The binder covers a face of short beta strands, with their neighbouring loops, on the subtilisin-like protease SBT3.11 of flowering plants. This surface mixes tyrosines and aliphatic side chains with polar groups.

Target sequence, possibly a single domain of the protein: MSGQSTAVHIVYTERPHNEEPEAYHIRTLASVLGSQDAAREALVYSYKNAASGFSARLTSDQVAEIAKQPGVLQVVQSGNNKLHSGGGAARLH

Starting design, a helical minibinder of 64 residues: SSLERMKREFFIMRLFTKVQVLMRDEGMSRKEAVKKAVREAKKWGSENGEEYIKEFLKLLKEEQ

Modelled complex:
Amino acid sequence: MSGQSTAVHIVYTERPHNEEPEAYHIRTLASVLGSQDAAREALVYSYKNAASGFSARLTSDQVAEIAKQPGVLQVVQSGNNKLHSGGGAARLH
Amino acid sequence: SSLERMKREFFIMRLFTKVQVLMRDEGMSRKEAVKKAVREAKKWGSENGEEYIKEFLKLLKEEQ
Repeated sequence: MSGQSTAVHIVYTERPHNEEPEAYHIRTLASVLGSQDAAREALVYSYKNAASGFSARLTSDQVAEIAKQPGVLQVVQSGNNKLHSGGGAARLH
Repeated sequence: SSLERMKREFFIMRLFTKVQVLMRDEGMSRKEAVKKAVREAKKWGSENGEEYIKEFLKLLKEEQ
């Protein structure tokens, strides 16, 4: 089990077929977090339109598990959390 | 290209996420959160950032 700090991540996904995007996002989060309640608490934004994906508060271990889920293409940490660790670490560009 | 599409989509999702964080964590109104998120996005250094910001604002209106 990971530590307990979470960070906001952006999860880029394939667009779901025959399912509402938010339902897919919650189901995907719940499969890793263990419940729909945990998924709804972690979810920050569920994007439906020109892009397919969501953002959520996740630990690094949870990111690794999310990256394995069906339809997940890429997971990128939001830039906000790099400053939280007190360093000036390079960000993804 | 698919890479350029992915860069645009990540930039836009990052903007929407920033708005939500500002509203939920700092208690900002949606209007204030959007203005702040846009100001910060101009500093992210994206080659096409101004175009992506315009697209974000258009998408925001369509969702209202």

Most contacts come from the binder's first helix. Its Met13 sits among target Ile10, Tyr12, Tyr47, Ala51 and Gly53, and its Asp25 forms a salt bridge with target Arg57. All structures and outcomes here come from computer predictions, not measurements. Each design mutates the best binder so far, called the reference.

Arg14Glu reverses the charge of a first-helix residue that lies against target Ile10. The design ranks higher and becomes the reference. Glu14 keeps that contact and hydrogen-bonds to target Ser78 and the Gly79 backbone, while binder Phe11 and Trp44 meet target His84. This loop probably suits a hydrogen-bond acceptor.

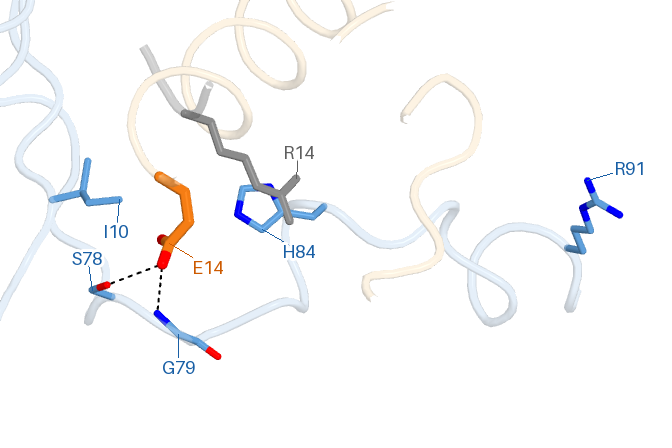
Arg14Glu near target Ile10, Ser78 and Gly79, with the old side chain gray, the new one orange and target residues blue. In every panel, a dashed line is a polar contact in that particular model; some don't hold up in repeat predictions, and the text doesn't count them.

Phe16Ile removes a ring resting on target Tyr45 and Tyr47. The modelled interaction gets weaker. Isoleucine reaches both tyrosines, but a branched side chain may cover them less well than a flat ring.

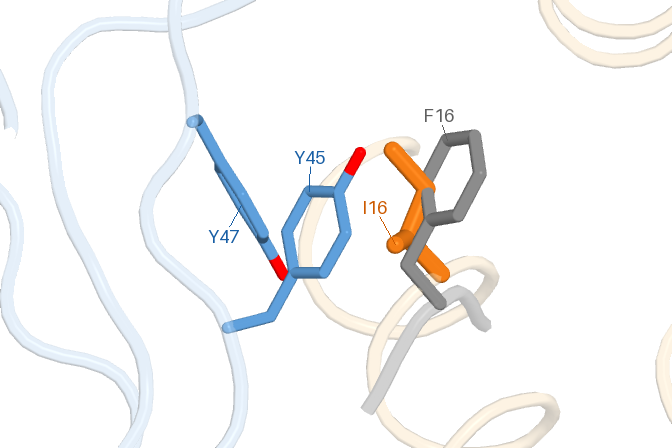
Phe16Ile beside target Tyr45 and Tyr47.

Glu9Met+Phe10Gln+Phe16Arg+Thr17Gln alters much of the first helix. In the reference, Glu9 touches target Ala51, Phe10 covers a patch around target Ile10, Tyr12 and Val76, Phe16 meets the tyrosine pair, and Thr17 hydrogen-bonds to target Ser55. This design ranks lower. Gln10 retains only target Tyr12, and Gln17 bonds to target Ser78 instead. Lost hydrophobic packing is a plausible cause, though no single mutation can be blamed.

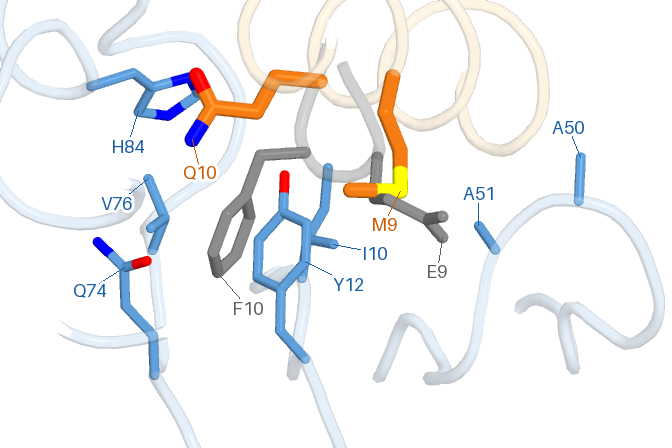
Phe10Gln and Glu9Met near target Ile10, Tyr12, Ala51 and Val76.

Phe11Ser puts a small hydroxyl group where a ring leans on target His84. The ranking hardly moves, and the reference stays. Ser11 hydrogen-bonds to the same histidine, perhaps offsetting the lost packing.

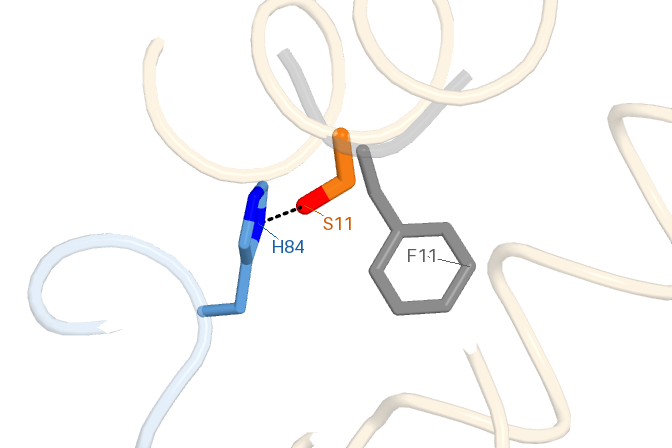
Phe11Ser beside target His84.

Glu14Thr shortens the side chain bonded to target Ser78 and Gly79. The modelled interface deteriorates. Both hydrogen bonds disappear and threonine only grazes target Ile10 and Ser78, apparently lacking the reach.

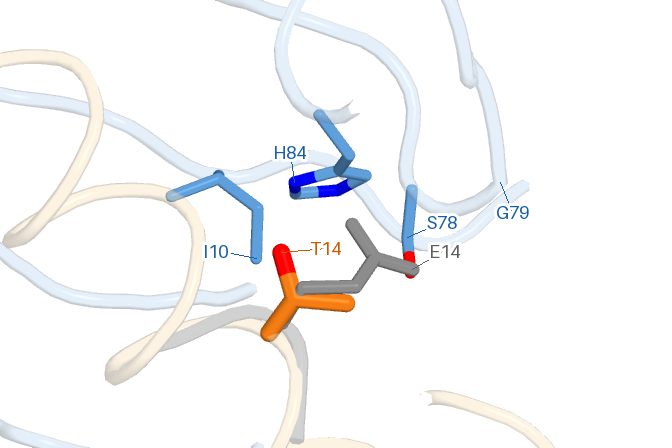
Glu14Thr near target Ile10, Ser78 and Gly79.

Thr17Glu introduces a longer, charged residue at the hydrogen bond to target Ser55. It ranks far lower. The binder cannot be placed reliably, so its contacts are unknown. A carboxylate may be too bulky, or too costly to strip of water, this close to the strands.

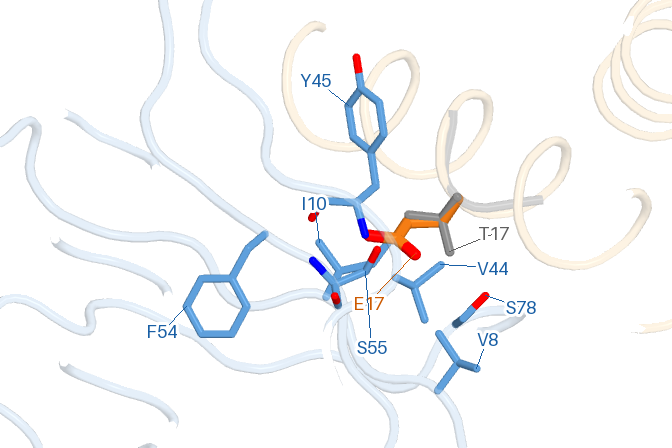
Thr17Glu, overlaid on the reference pose, near target Val8, Ile10 and Ser55.

In Met6Gln+Phe16Tyr+Lys18Leu+Val21Phe, the outgoing Met6 contacts target Tyr12 and Phe16 the tyrosine pair. Lys18 merely brushes target Ser78 and Gly79, as Val21 does target Val8, Val44 and Arg57. The modelled interaction gets much weaker. The binder shifts, Gln6 leaves target Tyr12, and Phe21 takes over target His84 from binder Phe11 and Trp44. The shift may explain the decline, but the mutations' effects cannot be separated.

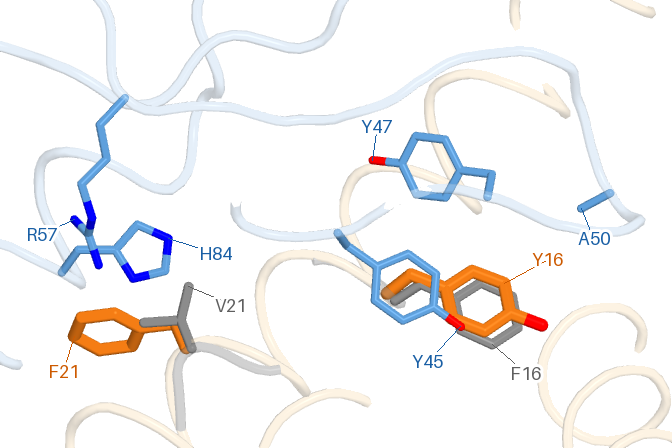
Phe16Tyr and Val21Phe near target Tyr45, Tyr47 and His84, with the old binder overlaid on the new pose.

Glu14His offers an imidazole in place of the carboxylate bonded to target Ser78 and Gly79. The design ranks lower. Both bonds survive, but binder Phe10, Phe11 and Ile12 lose their packing against target Leu83, His84 and Tyr47, respectively. Glutamate's charge or shape therefore seems to matter too.

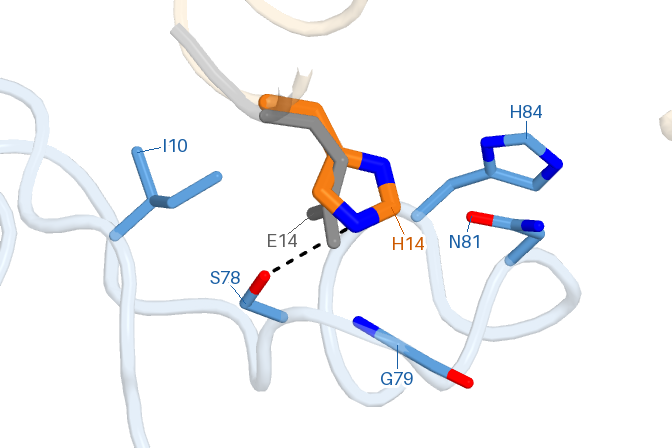
Glu14His near target Ser78, Gly79 and His84.

Met6Phe+Glu9Ile+Phe10Leu+Gln20Asp replaces residues that touch, in order, target Tyr12, Ala51, the patch around Ile10, and Tyr45. Here the modelled interface deteriorates. The new hydrophobic residues all find partners, whereas Asp20 scarcely reaches target Tyr45. That loss could contribute, but it is not tested alone.

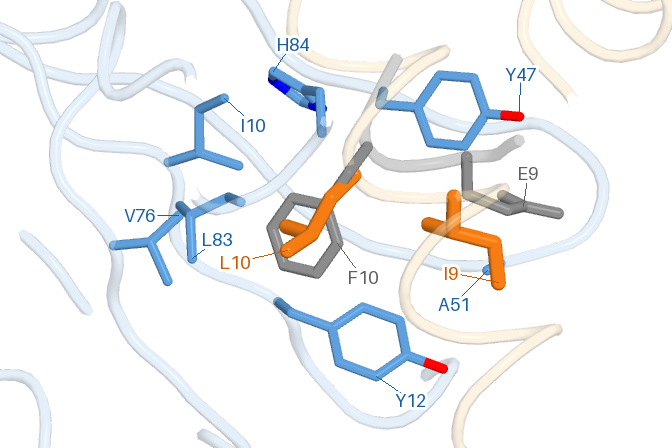
Phe10Leu and Glu9Ile near target Ile10, Tyr12, Ala51 and Val76.

Phe10Leu alone trims the side chain covering target Ile10, Tyr12, Gln74, Val76 and Leu83. The modelled interaction gets stronger, and the mutation joins Arg14Glu in the reference. Leucine makes only light contact, but binder Glu9 now hydrogen-bonds to target Tyr12, binder Met6 reaches target Gln74, and binder Met13 regains target Ala51. Less bulk may let these neighbours settle. A lower-ranking combination can thus conceal a useful mutation.

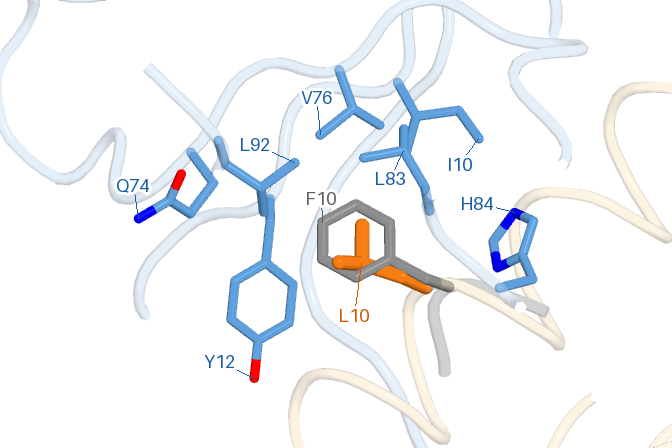
Phe10Leu near target Ile10, Tyr12, Gln74 and Val76.

Lys18Ile changes a residue with no consistent target partner. The design ranks about level and is not carried forward. Ile18 touches target Leu92, near the chain's end, which may be too mobile to add much.

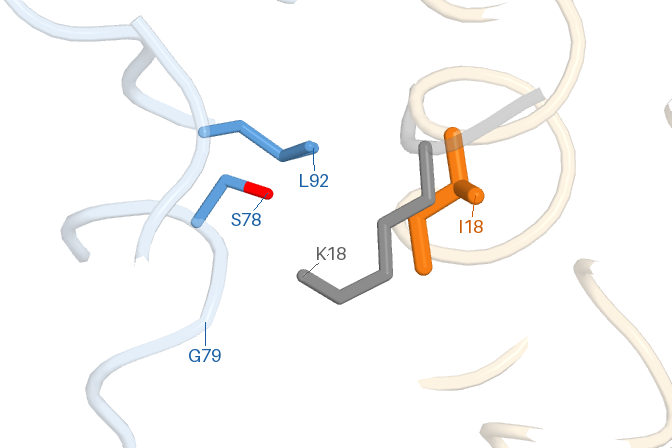
Lys18Ile near target Ser78, Gly79 and Leu92.

Leu10Ala cuts back a side chain in light contact with target Ile10, Tyr12, Val76 and His84. A weaker modelled interaction results. Alanine sits against target Tyr12, but binder Met6 loses its packing there and binder Glu9 its hydrogen bond. Position 10 seems to prefer an intermediate size.

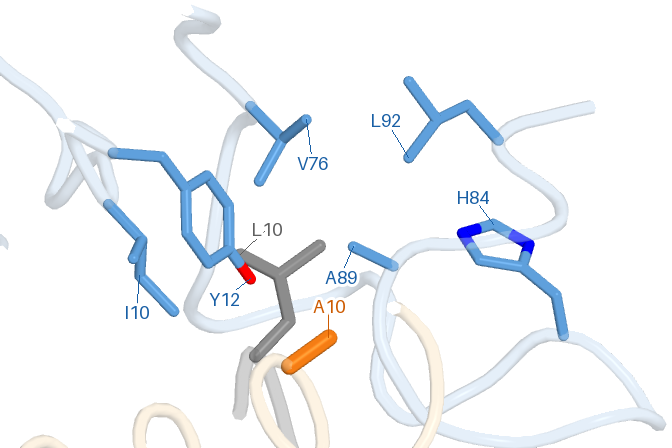
Leu10Ala near target Ile10, Tyr12 and Val76.

Arg5Met removes a charge from a residue that skims target Tyr12. The modelled interface is about as good as before, and the reference keeps arginine. Methionine makes the same glancing contact, suggesting a peripheral position.

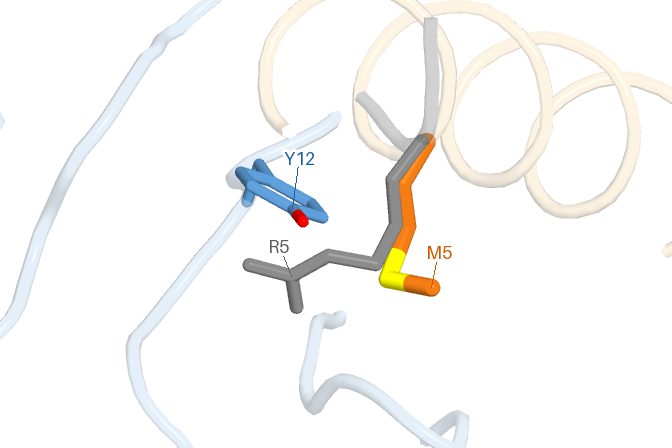
Arg5Met beside target Tyr12.

Phe11Tyr adds a hydroxyl to the ring against target His84. The ranking is essentially unchanged, so phenylalanine stays. Tyrosine preserves the contact and, like serine earlier, points to a tolerant position.

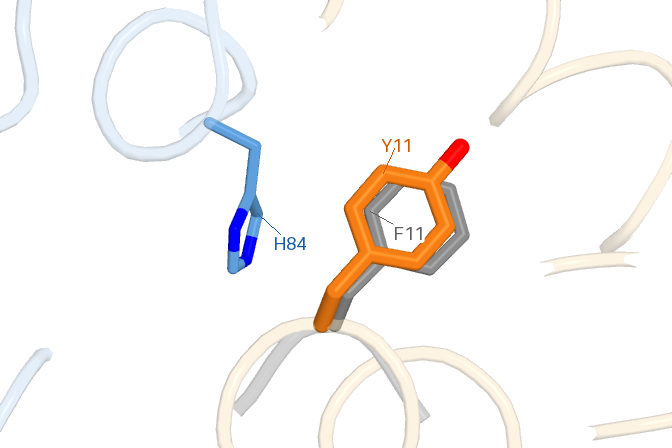
Phe11Tyr beside target His84.

Glu14Val replaces a carboxylate that, in the current reference, hydrogen-bonds to target His84 as well as Ser78 and Gly79. The modelled interface deteriorates. Valine keeps only the packing against target Ile10, and its inability to make those bonds is the likely cost.

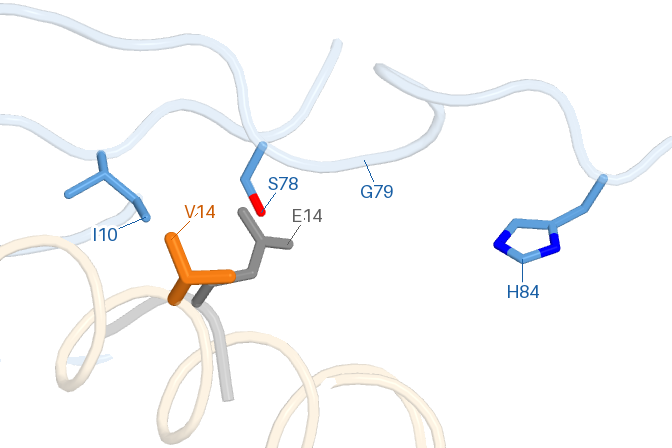
Glu14Val near target Ile10, Ser78, Gly79 and His84.

Glu9Asp+Lys43Gly+Glu47Pro+Glu63Ser spans the binder. Its Glu9 contacts target Tyr12 and Ala51, and Lys43 in its second helix has no regular partner. Its loop residue Glu47 brushes target His84 and Gly86, and Glu63 in its third helix hydrogen-bonds to target Tyr45. The modelled interface improves, and all four mutations are kept. Asp9 preserves the old contacts, including the hydrogen bond, Pro47 rests on target Gly86, and neither Gly43 nor Ser63 holds a contact. These contacts do not clearly explain the gain, which belongs to the set.

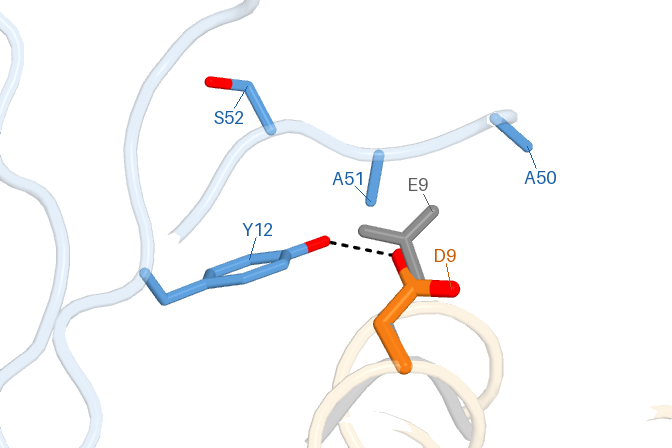
Glu9Asp near target Tyr12 and Ala51.

The best design overall is Glu9Asp+Phe10Leu+Arg14Glu+Lys43Gly+Glu47Pro+Glu63Ser. It ranks far higher than the start, and its interface is predicted with confidence.

Final sequence: SSLERMKRDLFIMELFTKVQVLMRDEGMSRKEAVKKAVREAKGWGSPNGEEYIKEFLKLLKESQ

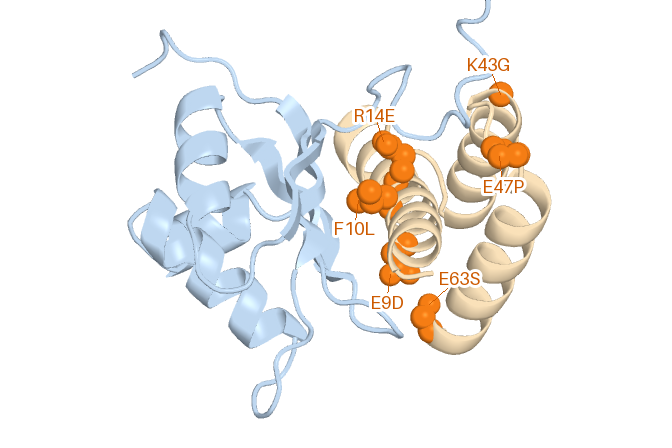
The final complex, with the target pale blue, the binder pale orange and side chains that differ from the start as orange spheres.

Against this target, the predictions favor a helix with a hydrophobic centre and well-placed polar groups. Binder Met13 lies among target Ile10, Tyr12 and Tyr47, although it is never varied. Position 16 does better with phenylalanine than isoleucine against target Tyr45 and Tyr47, while position 10 prefers medium-sized leucine. Position 14 favors glutamate, which reaches target Ser78, Gly79 and His84, and position 17 suits a small threonine bonded to target Ser55. Acidic residues at positions 9 and 25 pair with target Tyr12 and Arg57, though neither is tested alone.

Binder positions 5, 11 and 18 tolerate the single mutations tried. The predictions argue against arginine, histidine or short side chains at 14, against phenylalanine or alanine at 10 and, most strongly among single mutations, against glutamate at 17.